Q: What surface does this minibinder cover on its target, the calcium-mediated lectin domain-containing protein from Rhodobium?

Target sequence: MASKTILLQSIPKNWYMAWNINTQAAFNICVTLKDDSKTYVDNQCNASQSFMPPLSTGYQQVVGSNMQLQITIASSDTIKTVLQPYSVPSDTGAIIGQGYNLLLEDSNDDDYNDLYASIIAWKASG

Starting binder sequence: SSDDEDEEDEDQEQFQQLMQQLIQLQQQLFQLVRERAGVDADQAQALMKAAAKLAKTDDEARDLYDQVANIMKQLIDIAKRMVRRAS

Predicted structure:
């Protein structure tokens, strides 16, 4: 069993967060998305080689601080991920969006096929 | 400035736009599911599962479901480009 907690430090309280989590794997992948006040994805799991439906997708206002994504794979000894943060500036340079792309690295090739998570929070609801 | 930095800026803008489109299309799909499948659920996971079932027999639901899937594939393609560029 392997577990990994990924800190999404740039996701501000009271902003509006969208997430999309896709898995495509024969083994079970479980995900929790939470801050210190609310759980948005509560240990949801998927073990399917079908791309659709996603493990989870959603859009909610952020209630707390210290957003984190937890990944658990019972059949694995390690979890390797790549986290790519990004920001959305306004015309005046103020940051109005914060986001992350996360890919789970397959140990046998350079393609990140097993899990993908797209997360973005905007200052104002869309 | 380099071509890699210009491509990353374009990828970040496209990602932002695709996430907004995903929200809009999912809302349309979920409304169709509530109307035609009679599912009154608040959680997107339950609605997406019902959408997958409805899409097997409803052409409009299948069209929306396929558009949602296409956006998700594009989001993954952007993420892979950003990772390759950073590595």
């Amino acid at each position: 069993m392997a577990s990994k907690t990924i800190l999404l430090q740039s996701i501000p309280k009271n902003w509006y967060m969208a997430w999309n989590i896709n898995t495509q794997a024969a083994f079970n992948i479980c995900v929790t998305l939470k801050d210190d006040s609310k759980t948005y994805v509560d240990n949801q799991c998927n073990a399917s080689q079908s791309f659709m439906p996603p493990l989870s997708t959603g859009y909610q206002q952020v209630v707390g601080s210290n957003m984190q994504l937890q990944i658990t794979i019972a059949s694995s000894d390690t979890i390797k991920t790549v986290l790519q943060p990004y920001s959305v500036p306004s015309d005046t340079g103020a940051i109005i969006g914060q986001g992350y792309n996360l890919l789970l690295e397959d140990s046998n090739d350079d393609d990140y096929n097993d899990l993908y998570a797209s997360i973005i929070a905007w200052k104002a609801s869309g | 400035s380099s071509d890699d930095e210009d491509e990353e800026d374009e990828d970040q803008e496209q990602f932002q736009q695709l996430m907004q489109q995903l929200i809009q299309l999912q809302q349309q799909l979920f409304q169709l599911v509530r109307e035609r499948a009679g599912v009154d659920a608040d959680q997107a996971q339950a609605l997406m599962k019902a959408a997958a079932k409805l899409a097997k027999t409803d052409d409009e639901a299948r069209d929306l479901y396929d558009q949602v899937a296409n956006i998700m594939k594009q989001l993954i393609d952007i993420a892979k480009r950003m990772v390759r560029r950073a590595s």

A: It covers a face made mostly of strands, with loops alongside. Binder helix 1 lies across target Tyr86, Ile120, Trp122 and Thr57. Helix 2 reaches target Gln44 and Pro54, and helix 3 runs from target Phe51 and Met52 toward Tyr116 and Leu103. All the structures and outcomes here come from computation, and none has been checked by experiment.

Q: Each trial alters the best design so far, initially the starting binder. What happens with M19L and M72E?

A: The modelled interaction gets much weaker, and no reliable pose emerges. Binder Met19 had rested on target Ala18, Trp19, Ile120 and Trp122, and Met72 on target Phe51, Met52 and Pro54. A branched leucine may fit poorly, or glutamate may bring charge into a greasy patch, but the two effects cannot be separated.

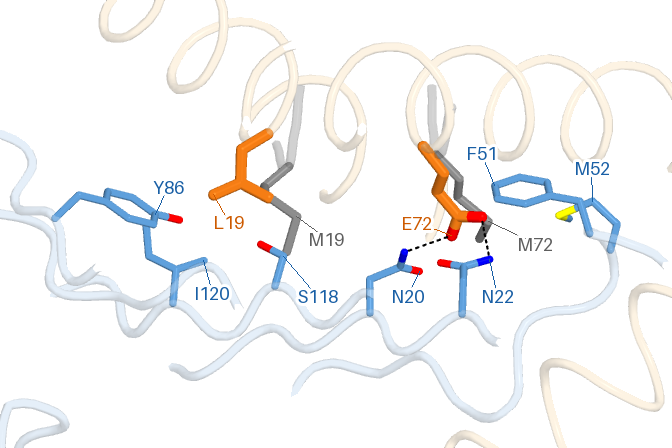
M72E and M19L near target Phe51, Met52 and Ile120, with old side chains gray, new ones orange and target residues blue. Each close-up shows one of several predicted models, with close polar atoms joined by dashes; some don't hold up in repeat predictions, and the text doesn't count them.

Q: What about L75W, in helix 3?

A: Predicted affinity falls. Leucine only grazes target Ser118, whereas tryptophan presses against Ser118 and Asn20. Meanwhile, binder Gln16 loses its hydrogen bond to target Trp122 and its contact with Val88, suggesting that the bulky ring disturbs helix 1.

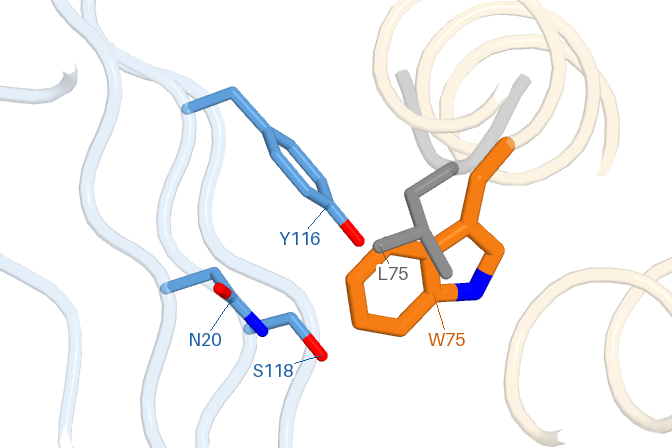
L75W with target Asn20, Tyr116 and Ser118.

Q: And D9L with Q20K, both in helix 1?

A: The modelled interface improves, making this the best design so far. Binder position 9 has no lasting target contact either way, and Lys20 lies against target Trp122 as glutamine did. Lysine can pair favorably with an aromatic ring, but the contacts do not explain the gain or show which swap supplies it.

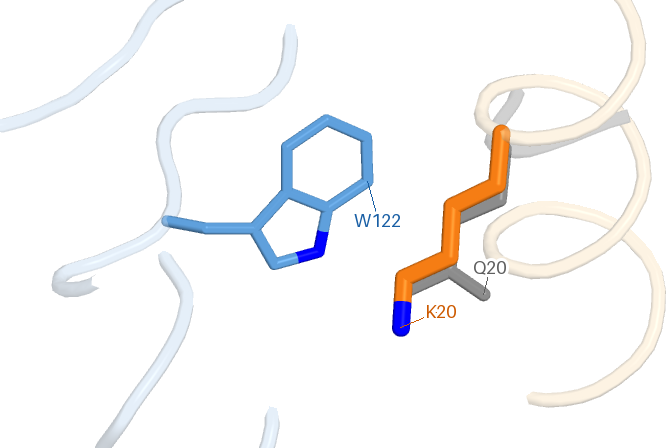
Q20K beside target Trp122.

Q: How do A69L and A79Y fare?

A: The pair is predicted to be strongly deleterious, leaving the binder's placement uncertain. Binder Ala69 had sat against target Met52, and Ala79 against target Asn101. Alanine lets a helix approach closely, so either larger side chain could be holding helix 3 away.

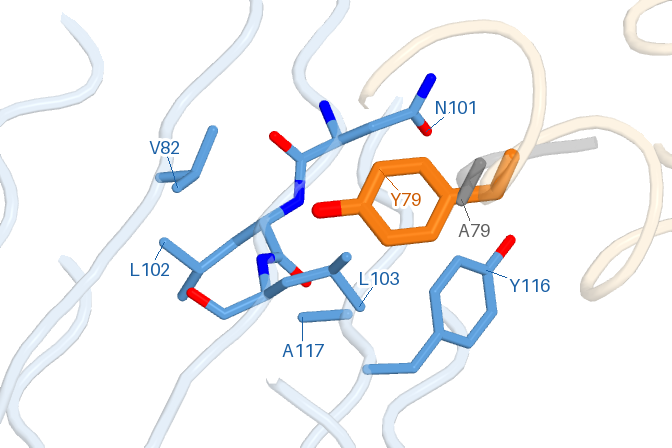
A79Y among target Val82, Asn101, Leu103 and Tyr116.

Q: What comes of F15L, L22Q and M82V?

A: Predicted affinity falls sharply. Binder Phe15 had packed against target Tyr86 and Ser118, while leucine merely brushes Gln84 and Asn101. Binder Gln22 replaces packing on target Asn20 with a hydrogen bond, and position 82 shifts from target Tyr86 to Gln84. Reduced cover of Tyr86 may matter, though no swap is isolated.

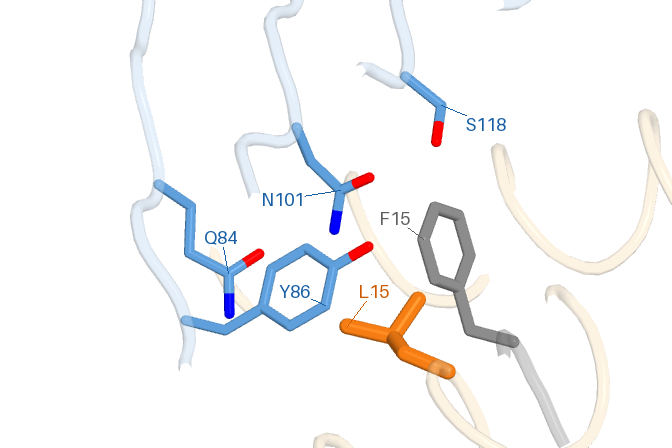
F15L with target Gln84, Tyr86, Asn101 and Ser118.

Q: What does A44S do in helix 2?

A: The modelled interaction gets stronger, and the swap joins the best design so far. Serine keeps alanine's contact with target Thr57 and adds hydrogen bonds to Ser56 and the Thr57 backbone. Binder Gln43 also engages target Asp42 and Gln44. A small hydroxyl seems well matched to this polar stretch of strand.

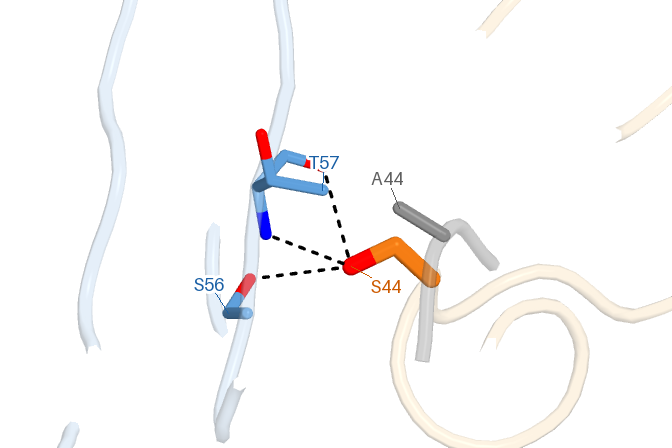
A44S next to target Ser56 and Thr57.

Q: And the charge reversal K49E?

A: The modelled interface deteriorates. Both lysine and glutamate hardly reach target Pro53, though binder Gln45 loses its packing on target Leu55. The cause may be indirect, since the contacts at position 49 explain little.

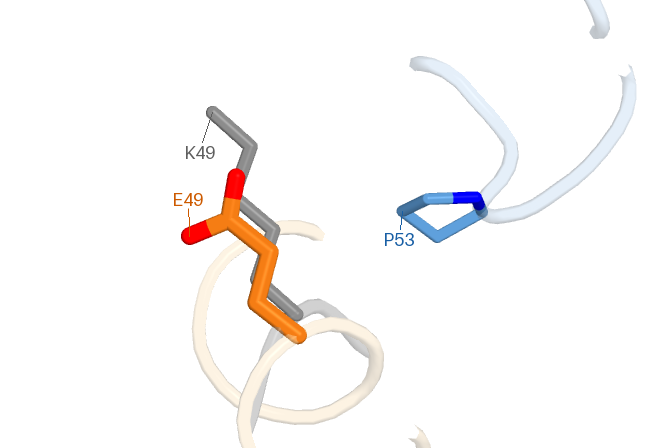
K49E near target Pro53.

Q: What follows from Q16A with L75Q?

A: Predicted affinity drops steeply. Binder Gln16 had touched target Val88, Ile120 and Trp122, hydrogen bonding to the tryptophan; alanine retains only Val88. Binder Gln75, like leucine, makes only glancing contact. Lost reach at position 16 is a plausible cause, but L75Q may contribute.

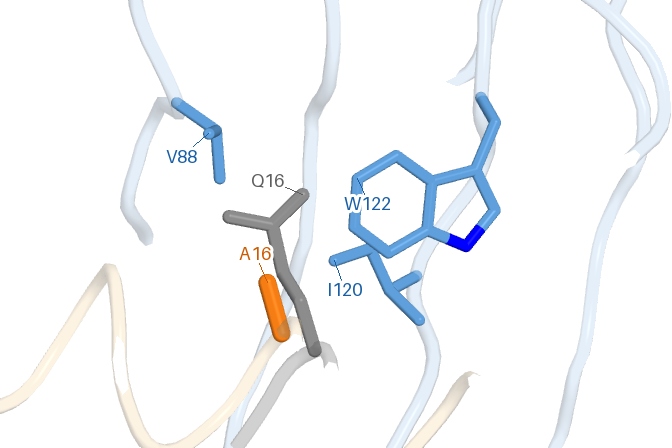
Q16A with target Val88, Ile120 and Trp122.

Q: How about V68S and V83I, in helix 3?

A: Together they are predicted to be neutral, and neither is kept from this trial. Binder position 68 gives up a faint contact with target Met52. Binder Ile83 retains valine's packing on target Val82 and Leu103 and adds Gln84. These changes may be minor, or may offset each other.

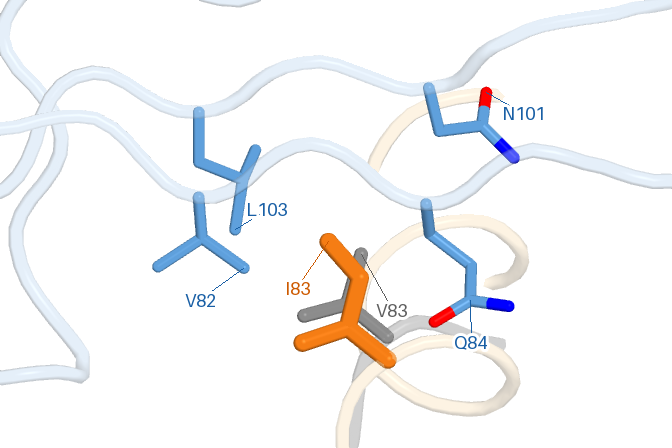
V83I among target Val82, Gln84, Asn101 and Leu103.

Q: What is the effect of Y65R?

A: The modelled interaction becomes far weaker. Arginine still touches target Met52, as tyrosine did, while binder Gln45 loses its packing on target Leu55. Methionine often sits well against aromatic rings, so a flexible, charged chain is probably a poorer partner.

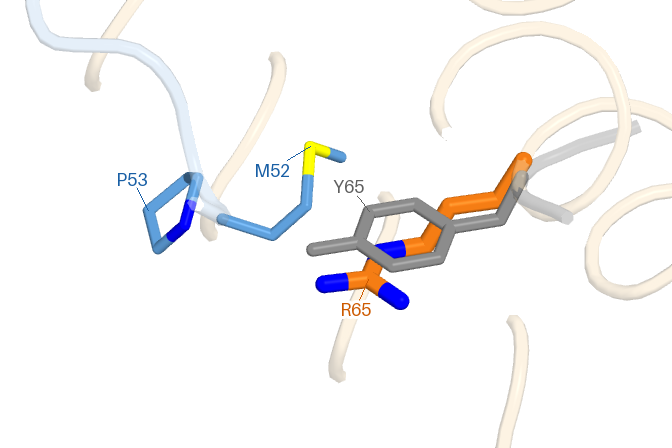
Y65R beside target Met52 and Pro53.

Q: And Q45N, M48L and A69I together?

A: The modelled interface deteriorates severely, with no dependable arrangement of the complex. Binder Gln45 had hydrogen bonded to the backbone of target Cys45 and Leu55, while binder Met48 and Ala69 met target Pro54 and Met52, respectively. Asparagine may be too short, or the branched replacements may crowd that loop; the blame cannot be assigned.

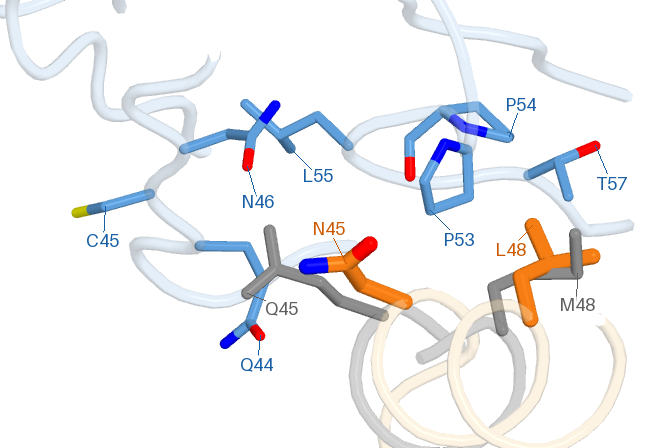
Q45N and M48L near target Cys45, Pro54 and Leu55.

Q: What happens with F15Q, I76F and V83I?

A: Predicted affinity rises, and all three enter the best design so far. Binder Gln15 stays against target Tyr86 and, unlike phenylalanine, hydrogen bonds to Asn101 and Tyr116. Binder Ile76 had touched target Asn22 and Tyr116; Phe76 spans Phe51, Leu103, Asn113 and Tyr116, a largely hydrophobic setting suited to a ring. Binder Ile83 again adds target Gln84, and the backbone of binder Leu75 now hydrogen bonds to target Tyr116. The credit belongs to the combination.

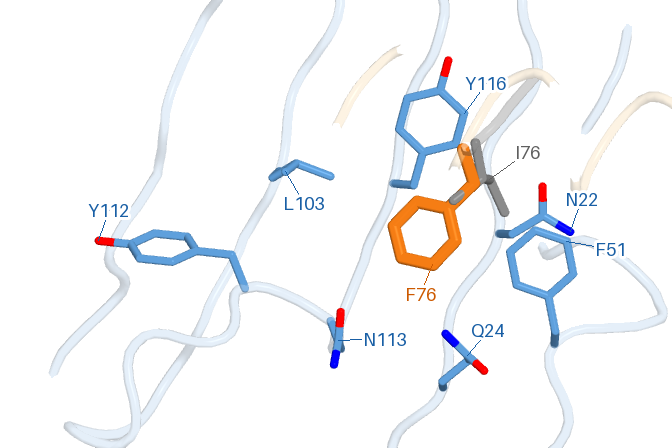
I76F among target Phe51, Leu103, Asn113 and Tyr116.

Q: What does L75M change?

A: Predicted affinity holds about level, so leucine stays. Methionine preserves both the packing and the backbone hydrogen bond to target Tyr116, as might be expected of a similarly sized nonpolar residue.

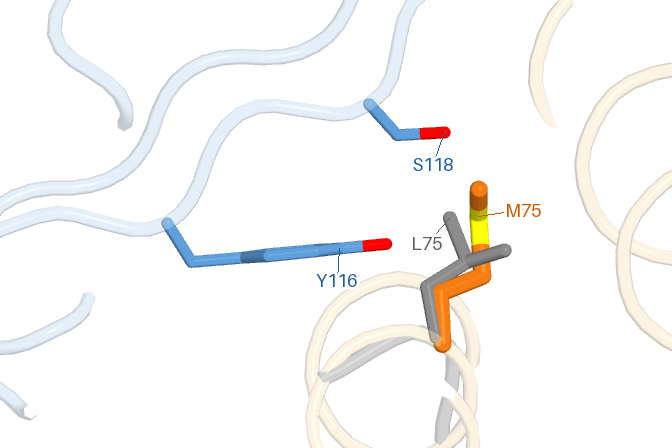
L75M with target Tyr116 and Ser118.

Q: And Q26E, in helix 1?

A: This swap is predicted to be neutral and is not adopted. Glutamate packs against target Thr57 and hydrogen bonds to it just as glutamine does, apparently tolerating the added charge.

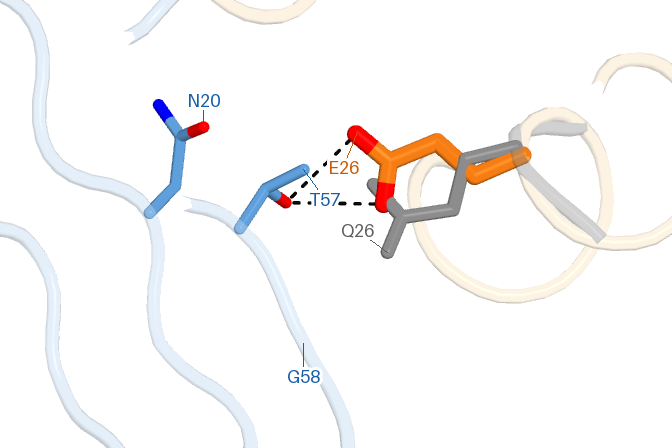
Q26E near target Asn20, Thr57 and Gly58.

Q: How does E13R fare?

A: The modelled interaction is essentially unchanged, and glutamate remains. It has no persistent target contact, whereas arginine reaches the backbone of target Pro89 and Ser90. Binder Gln16, however, trades its hydrogen bond to target Trp122 for packing, which might cancel any gain.

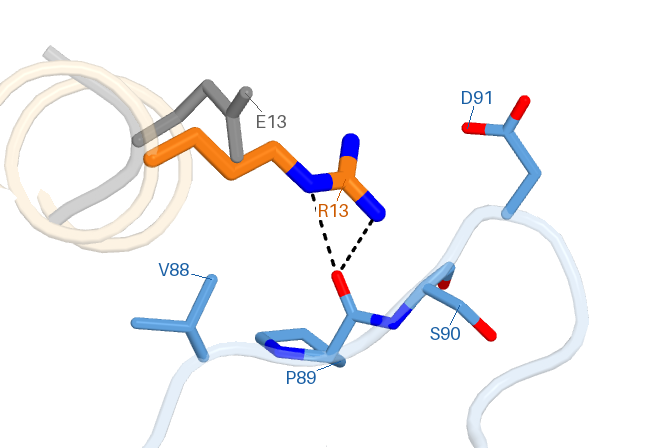
E13R with target Val88, Pro89, Ser90 and Asp91.

Q: What about Q45M, L75R and F76W?

A: The set is predicted to be deleterious. Binder Met45 packs along target Pro54 to Ser56 but forfeits glutamine's backbone hydrogen bonds. Binder Arg75 leaves target Tyr116 to hydrogen bond with Ser118. Binder Trp76 keeps phenylalanine's partners and extends to others, including the backbone of target Tyr112. Binder Ser44 also loses its bond to target Ser56. The wider contact may not repay the lost polar anchors.

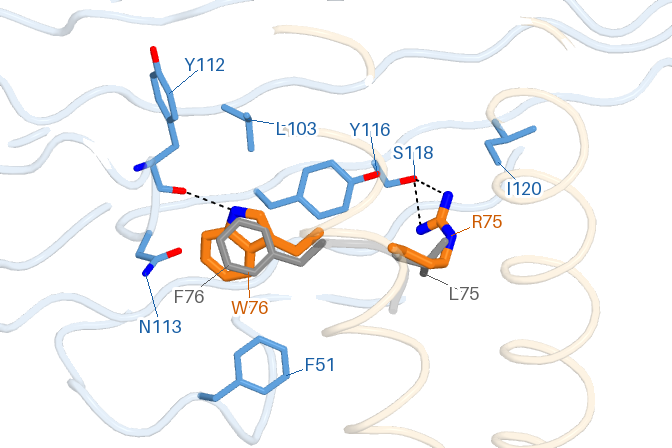
F76W and L75R near target Phe51, Tyr112, Tyr116 and Ser118.

Q: What is the result of K73M?

A: The modelled interface neither improves nor deteriorates appreciably, so lysine is retained. Both side chains lie against target Phe51, suggesting that this contact relies on a long chain more than on its charge.

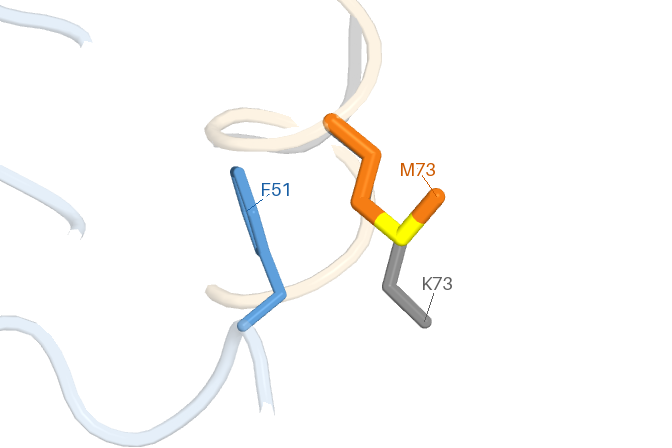
K73M beside target Phe51.

Q: And E5A, Q12R and E13R?

A: Predicted affinity stays about the same, and none is carried forward. Binder position 5 remains away from the target. Binder Arg12 keeps glutamine's contact with target Tyr86 and adds a hydrogen bond to the Ser87 backbone. Binder Arg13 again reaches target Pro89 and Ser90, while binder Gln16 again loses its bond to target Trp122. Such peripheral hydrogen bonds may add little because water competes for them.

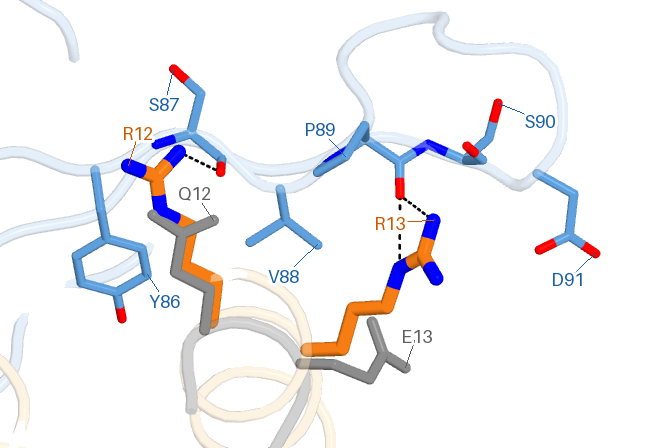
Q12R and E13R along target Tyr86, Ser87, Pro89 and Ser90.

Q: What does A79E do?

A: The modelled interaction gets much weaker. Glutamate keeps alanine's contacts with target Asn101 and Tyr116 and adds a hydrogen bond to Ser118, but binder Gln15 and Gln16 lose their bonds to target Tyr116 and Trp122, respectively. Together with the trial containing A79Y, this suggests limited room, and burying a charge probably adds to the cost.

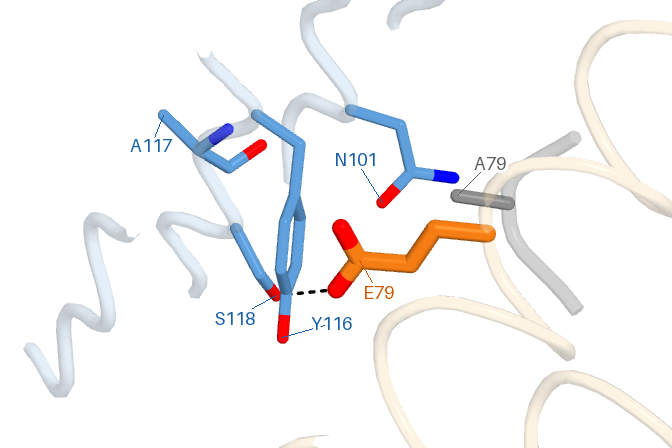
A79E among target Asn101, Tyr116 and Ser118.

Q: Which design comes out best overall?

A: The one carrying D9L, F15Q, Q20K, A44S, I76F and V83I. Its predicted affinity is far above that of the starting binder, and its interface is modelled with confidence.

Final binder sequence: SSDDEDEELEDQEQQQQLMKQLIQLQQQLFQLVRERAGVDADQSQALMKAAAKLAKTDDEARDLYDQVANIMKQLFDIAKRMIRRAS

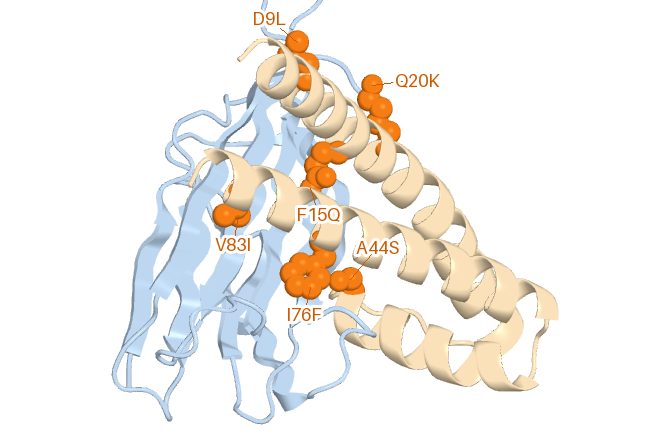
The whole final complex, with the target pale blue, the binder pale orange and side chains that differ from the start as orange spheres.

Q: So what does this target want from a binder?

A: The predictions favor nonpolar cover with well-placed hydrogen bonds. Binder Met19 and Ile23 cover the patch around target Ala18 and Trp122, while Met48, Met72 and an aromatic Tyr65 meet the loop from target Phe51 to Pro54. Binder Phe76 and Ile83 lie against target Leu103 and its neighbors. On the polar side, the favored pattern is binder Gln15 reaching target Asn101 and Tyr116, Gln16 reaching Trp122, and Ser44 and Gln45 bonding along the strand from target Leu55 to Thr57. Of these positions, only 44 and 65 are changed alone, so the other preferences are less certain.

The predictions also favor alanine at binder position 79, probably at 69 too, and a medium nonpolar residue at 75, while positions 13, 26 and 73 tolerate some change. They argue against bulk at 75 or 79, glutamate at 49 or 79, arginine at 65, and new contacts that come at the expense of established hydrogen bonds.